# Minibinder variants against a bacterial single-strand binding protein

The target is a bacterial member of the single-strand binding protein family, possibly just one domain of it. Its site consists of β-strands and adjoining loops, with a hydrophobic patch bordered by charged side chains.

Target sequence: MIKLEGTVINTFRVDGGTNKKGEEYEARDKVQLLGSLELPNGQVKNELIDLTVEDSRIYDAFKNQLISISCGAMSVGRNVIFYVRKGAKPVLADPL

Starting binder, 64 residues: GVTINAKDMSFDELADALKKAVDDGYDIIIVDYGDKNSDDEIMDVLYAFYKATGPVDPKDIKIN

Backbone model:
Amino acid sequence: MIKLEGTVINTFRVDGGTNKKGEEYEARDKVQLLGSLELPNGQVKNELIDLTVEDSRIYDAFKNQLISISCGAMSVGRNVIFYVRKGAKPVLADPL
Amino acid sequence: GVTINAKDMSFDELADALKKAVDDGYDIIIVDYGDKNSDDEIMDVLYAFYKATGPVDPKDIKIN
Repeated sequence: MIKLEGTVINTFRVDGGTNKKGEEYEARDKVQLLGSLELPNGQVKNELIDLTVEDSRIYDAFKNQLISISCGAMSVGRNVIFYVRKGAKPVLADPL
Repeated sequence: GVTINAKDMSFDELADALKKAVDDGYDIIIVDYGDKNSDDEIMDVLYAFYKATGPVDPKDIKIN
């Protein structure tokens, strides 16, 4: 099971459309999480992760809060795309 | 996880395979194009994934 932890920074929707071959694809809701990695020297490296979600409006209530969310990952070529598992909901993750 | 061989799939076939993998609850989906992928091929997979994960989510909880 993959769980991603990060602070909700942004929610947005990517429009659907038609690809070059005339094939339609749907609009997608996204949530952007900010994760932090503490380096050995005490400095912090921030990383942004965009997740495809069922409904980004659920995450509006969690903006600027640390959450944990169950995800899947899709790998294609050199790319990895994270998505929220069907039916998963964000859970507040309190800092320890 | 599950590996989907996309090399010879049509767009609709790939979307169906991705939908099935997501519905089956796999945590990791590997789409295999071989050793090299052009930006166009990667975008085609991404668009098929969007089709597979798009409008069916609201209907997953309803009996039609």

The effects described here, structures and outcomes alike, are plausible predictions from modelling and have not been measured.

Initially, the binder's second strand pairs with the backbone of target A73 and S75, while its second helix covers target M74, V76, I81 and Y83. Each variant is compared with the parent sequence, meaning the best design so far.

## The helices and the loop after helix 2

With D44Q and Y50Q, both in helix 2, predicted binding is essentially unchanged. Binder D44 forms a salt bridge with target K21, which the neutral glutamine only grazes. Position 50 moves from target R28 to Y25. Neither old contact seems essential, although the changes could offset each other.

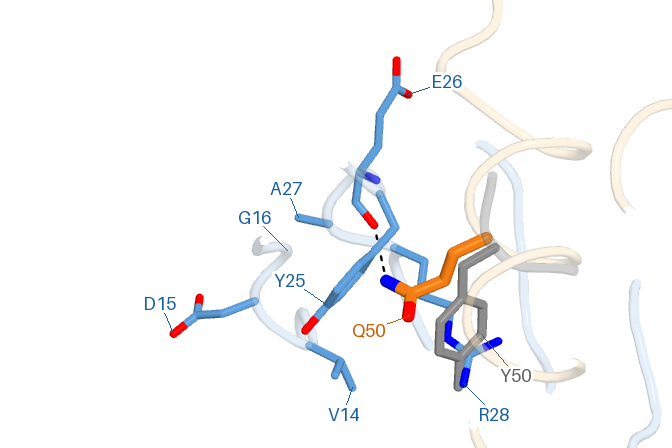
Y50Q near target Y25 and R28, with the old side chain gray, the new one orange and target residues blue. The close-ups each come from a single predicted structure, whose polar contacts are dashed; the text follows the consensus of the predictions, so the two can differ.

P55D, in the loop after helix 2, also scores level with the parent sequence. Proline rests against target E26, whereas aspartate makes only glancing contact with target T52, Y83 and V84, apparently offering that surface little.

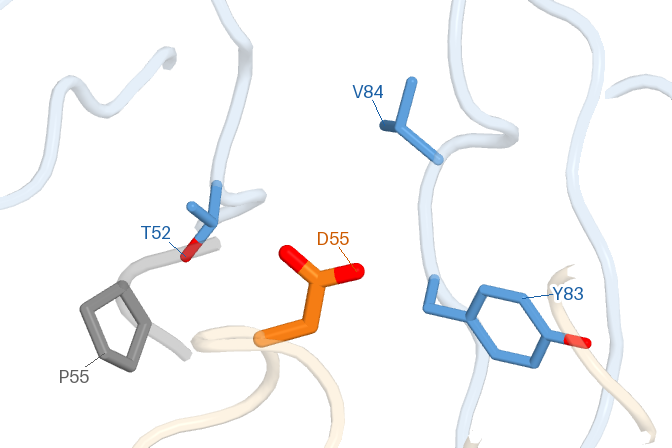
P55D near target T52, Y83 and V84, with the old binder laid onto the new pose.

Combining L18H in helix 1 with the loop change P58F gives a poorer predicted binder. In the parent sequence, L18 lies against target M74 and P58 has no consistent contact. The variant cannot be placed reliably, so contacts cannot explain the result. A polar histidine might disturb the helix's packing, but either change could be responsible.

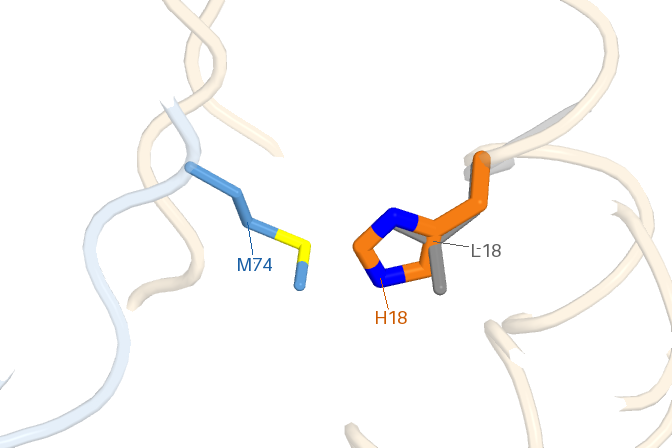
L18H beside target M74.

With F11Y and P55L, the modelled interaction gets much stronger, and this variant becomes the parent sequence. In helix 1, tyrosine keeps phenylalanine's contact with target E23, adds a hydrogen bond to it and reaches target K21. L55 leaves target E26 for Y83 and K86, whose ring and long aliphatic stem suit a leucine. The pose also shifts, so neither change can take sole credit.

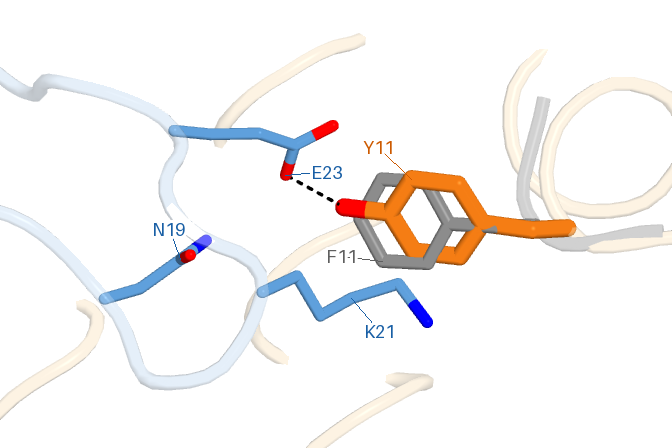
F11Y near target N19, K21 and E23, with the old binder laid onto the new pose.

## The loops and helix 2

G25E with D57Q, both in loops, leaves predicted binding about the same. Position 25 hardly reaches target R85 with either residue. Binder D57 forms salt bridges with target R28 and K30, which glutamine trades for packing against target Y25. The charge seems dispensable in this setting.

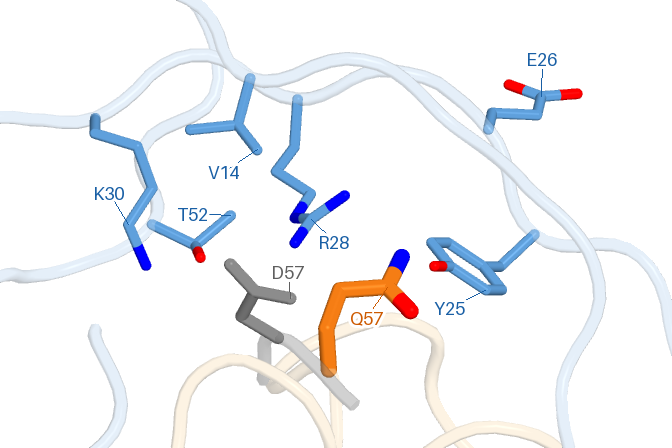
D57Q near target Y25, R28 and K30.

I42W, in helix 2, scores about the same as the parent sequence. Isoleucine touches target V76, and tryptophan extends over M74, N79 and I81 as well. Meanwhile, binder N37 loses its hydrogen bond to the backbone of target G77, which may cancel any benefit of the extra coverage.

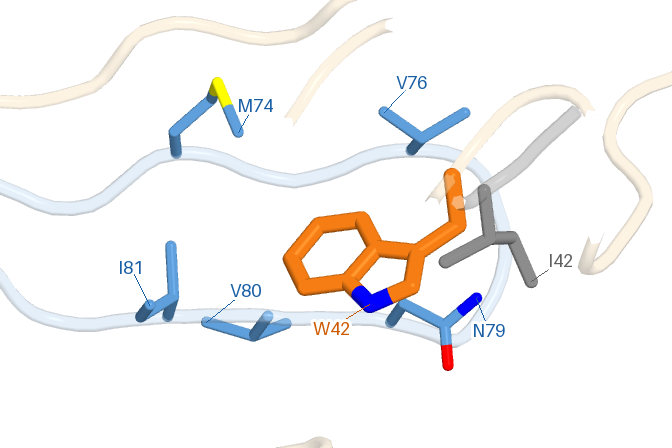
I42W beside target M74, V76, N79 and I81.

K59V and I61F, in the C-terminal loop, yield a better predicted binder, and both are carried forward. The partners stay the same: position 59 meets target Y25 and position 61 meets target I81, so the contacts alone do not explain the gain. Valine removes a positive charge near target R28, and phenylalanine may cover I81 more fully.

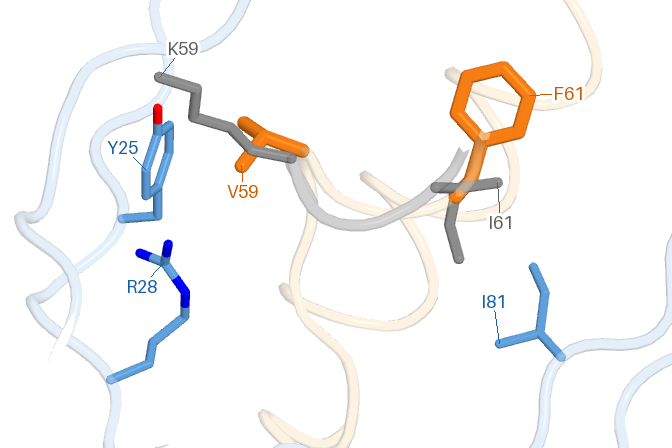
K59V and I61F near target Y25, R28 and I81.

L55G reduces predicted binding. Without a side chain, this position gives up its packing on target Y83 and K86 and only brushes T52 and Y83. Binder Y11 also loses its hold on target K21 and E23, suggesting that leucine helps seat the whole binder.

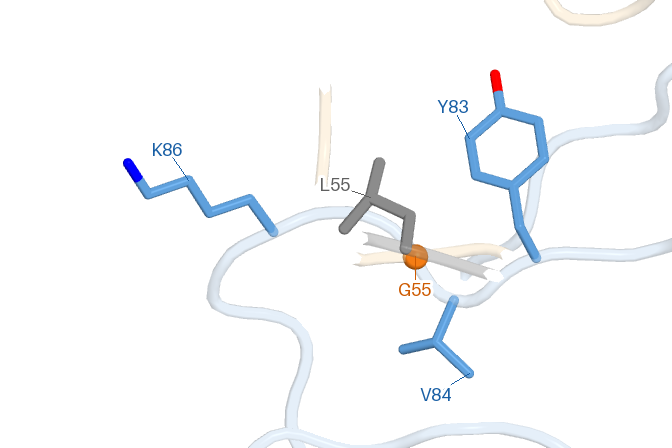
L55G near target Y83, V84 and K86.

Y47W, in helix 2, improves predicted binding and joins the parent sequence. Tyrosine lies against target N19 and K21, while tryptophan lies against N19 and Y25. The larger ring plausibly makes a better partner for the target's aromatic side chain. The gain comes even though binder K51 loses a salt bridge with target E23.

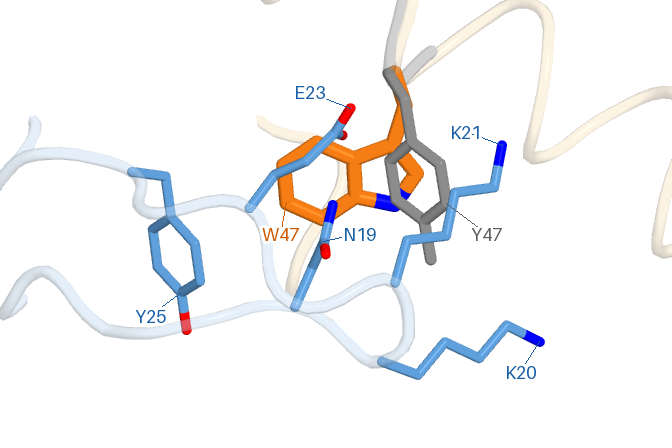
Y47W among target N19, K21, E23 and Y25.

## Around strand 2 and the polar rim

The loop changes Y26D and D57G make the modelled interaction much weaker. Position 26 keeps its backbone hydrogen bond to target R85, but G57 loses the salt bridges with target R28 and K30. Since D57Q was tolerated earlier, lost charge may not be the whole explanation. Glycine could loosen the loop, or the tyrosine could matter to the binder's fold.

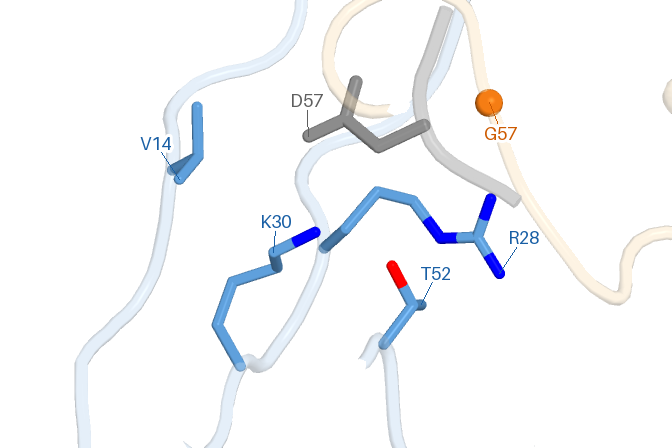
D57G near target R28, K30 and T52.

G25I alone scores far below the parent sequence. Glycine sits at the fringe of target R85, yet isoleucine ends up against target V76, implying that the binder has moved. Binder N37 and Y50 lose their contacts with target G77 and the E26 backbone, respectively. Glutamate was tolerated here, so the trouble may be isoleucine's β-branched, hydrophobic side chain.

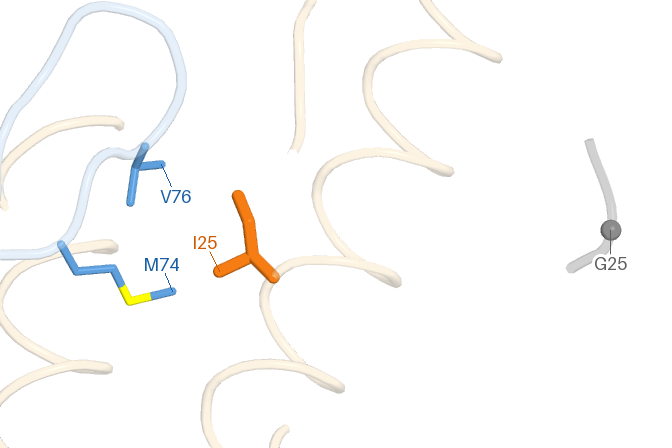
G25I near target M74 and V76, with the old binder laid onto the new pose.

Pairing I30T in strand 2 with the reversion W47Y reduces predicted binding. Position 30 is barely in contact with target S75 either way. Y47 leaves target N19 and Y25 for E23 and the backbone of E24. This fits the earlier preference for tryptophan, though the more polar threonine may contribute.

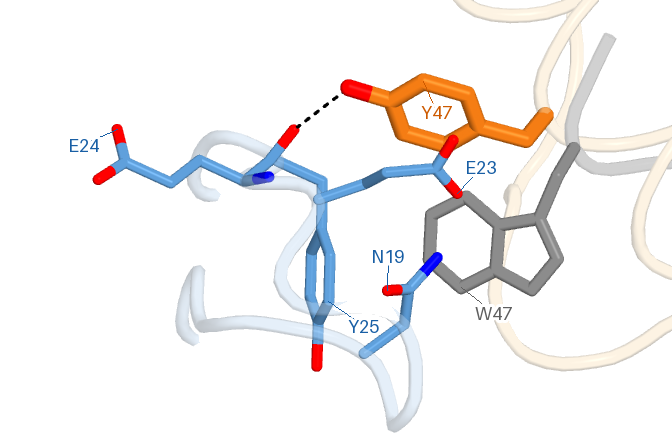
W47Y near target N19, E23, E24 and Y25.

Y11D is a poorer predicted binder. Tyrosine donates a hydrogen bond to target E23, while aspartate finds no lasting partner. It is probably too short, and its negative charge is ill suited to a nearby glutamate.

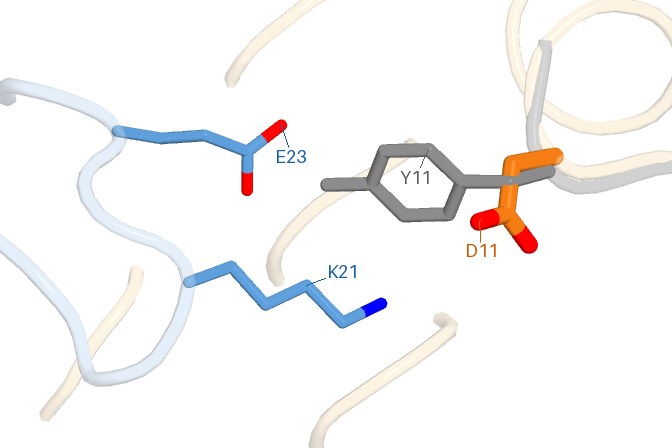
Y11D near target K21 and E23.

For D27N, just before strand 2, predicted binding is effectively unchanged. Asparagine loses aspartate's contacts with target M1 but keeps the packing on I2 and the backbone pairing with A73. The salt bridge with target R85 becomes a hydrogen bond, so a neutral polar group appears sufficient.

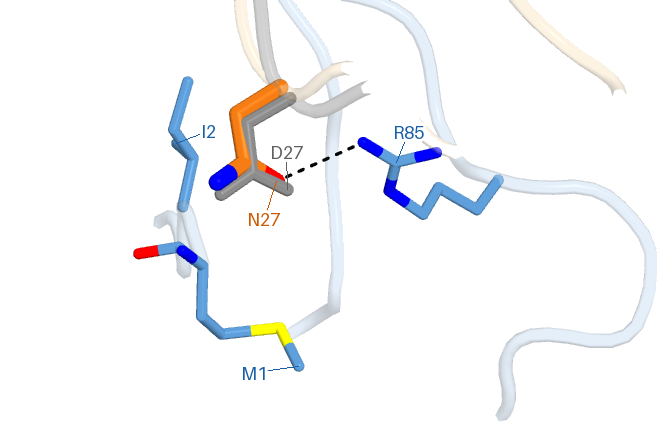
D27N beside target M1, I2 and R85.

## The hydrophobic patch and the neighbouring loop

With L46F and L55Y, the modelled interaction gets far weaker. In helix 2, F46 spreads from leucine's partner, target I81, onto M74, V76 and N79. Y55 still meets target Y83 and K86. Binder N37 and F61 come away from target G77 and N79, respectively, so the added bulk may alter the fit.

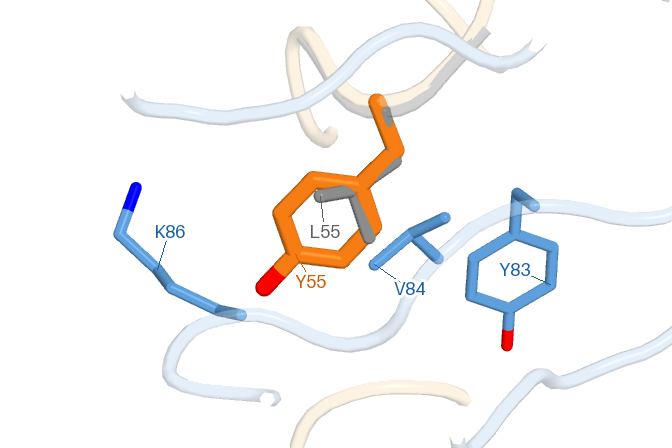
L55Y beside target Y83, V84 and K86.

L46F with D57E scores on a par with the parent sequence, which stays in place. F46 makes the same broad contacts, and E57 preserves the salt bridges with target R28 and K30 while adding a hydrogen bond to T52. Binder N37 and F61 lose the same contacts as before, so those losses hardly explain the previous drop. L55Y is the likelier cause, unless E57 is compensating here.

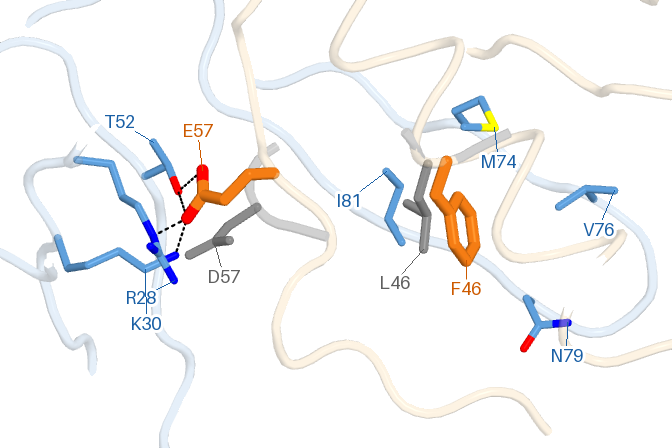
D57E and L46F with target R28, K30, T52, M74, V76, N79 and I81.

V31F, in strand 2, is a much poorer predicted binder. Both residues pack against target M74 and V76 and pair with the S75 backbone, so the contacts reveal little. Phenylalanine is probably too large for the space where the strands meet.

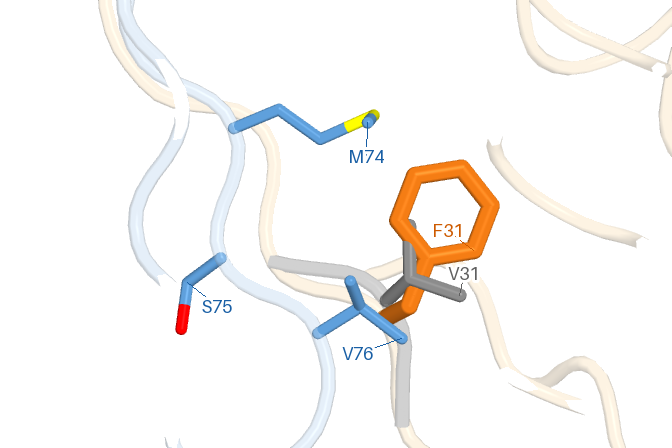
V31F against target M74, S75 and V76.

L55I with D57Q sharply reduces predicted binding. Isoleucine keeps target Y83 but loses K86. Glutamine replaces the salt bridges with packing on target R28 and a hydrogen bond to the E26 backbone. The earlier tolerance of D57Q points toward isoleucine's shape, but that was in a different parent sequence.

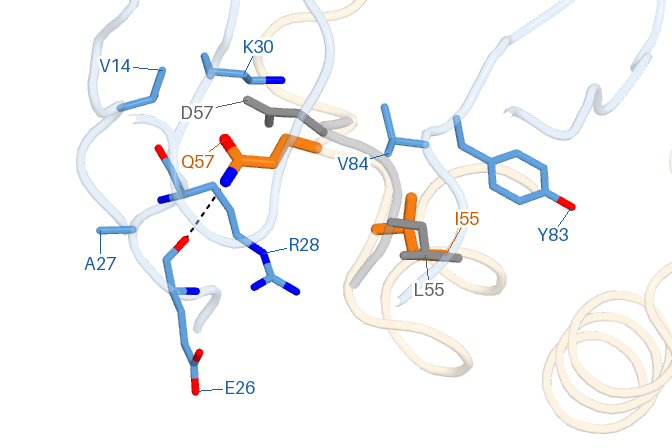
D57Q and L55I near target E26, R28, K30, Y83 and V84.

L55Y with D57V scores below the parent sequence. Y55 exchanges leucine's packing for hydrogen bonds to the backbone of target V84 and K86. V57 rests on target Y25 and R28, while binder D60 takes over the salt bridges with target R28 and K30. Lost leucine packing may again matter, though the two changes cannot be separated.

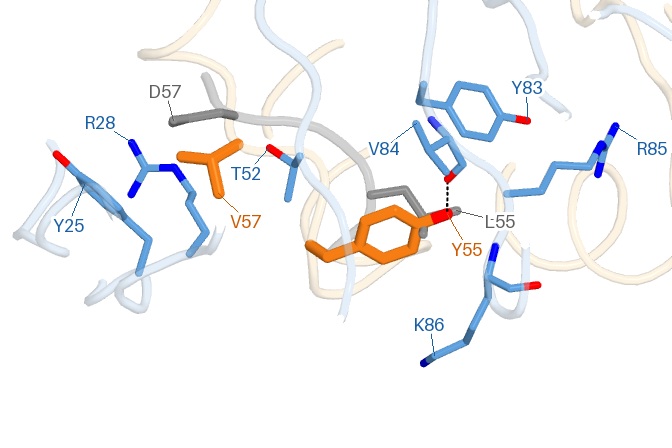
L55Y and D57V near target Y25, R28, Y83, V84 and K86.

## The whole interface

The best design carries F11Y, Y47W, P55L, K59V and I61F. It is a far better predicted binder than the start, and its interface is modelled with confidence.

Final sequence: GVTINAKDMSYDELADALKKAVDDGYDIIIVDYGDKNSDDEIMDVLWAFYKATGLVDPVDFKIN

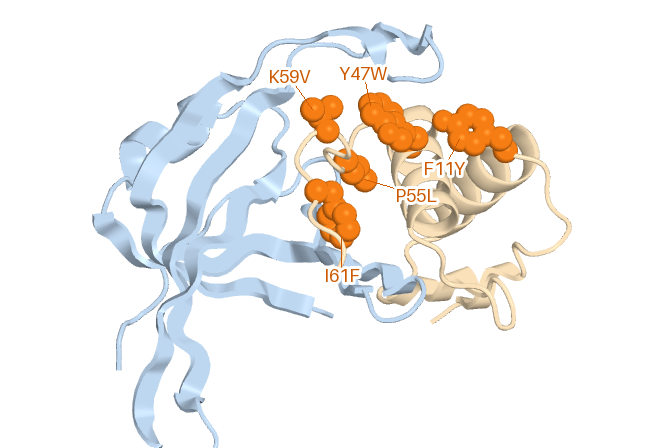
The final complex, with the target pale blue, the binder pale orange and side chains that differ from the start as orange spheres.

The predictions favor a binder that pairs with the backbone of target A73 and S75 and covers M74, V76, I81 and Y83 with closely fitting hydrophobic side chains. Binder I29, V31, I42, V45, L46 and F49 supply this core. Position 31 does best kept small, and extra bulk at 42 or 46 shows no benefit.

Around that core, the models prefer tryptophan at binder position 47 against target N19 and Y25, leucine at 55 against target Y83 and K86, and tyrosine at 11 to hydrogen-bond with target E23. Binder V59 and F61 are favored as a pair, against target Y25 and I81. An acidic residue at 57 suits target R28 and K30, although its charge is not shown to be essential, and position 27 accepts aspartate or asparagine.

The predictions argue against aspartate at binder position 11, isoleucine at 25, phenylalanine at 31 and glycine at 55. Tyrosine and isoleucine at 55 also look unfavorable, though both were tried only alongside other changes.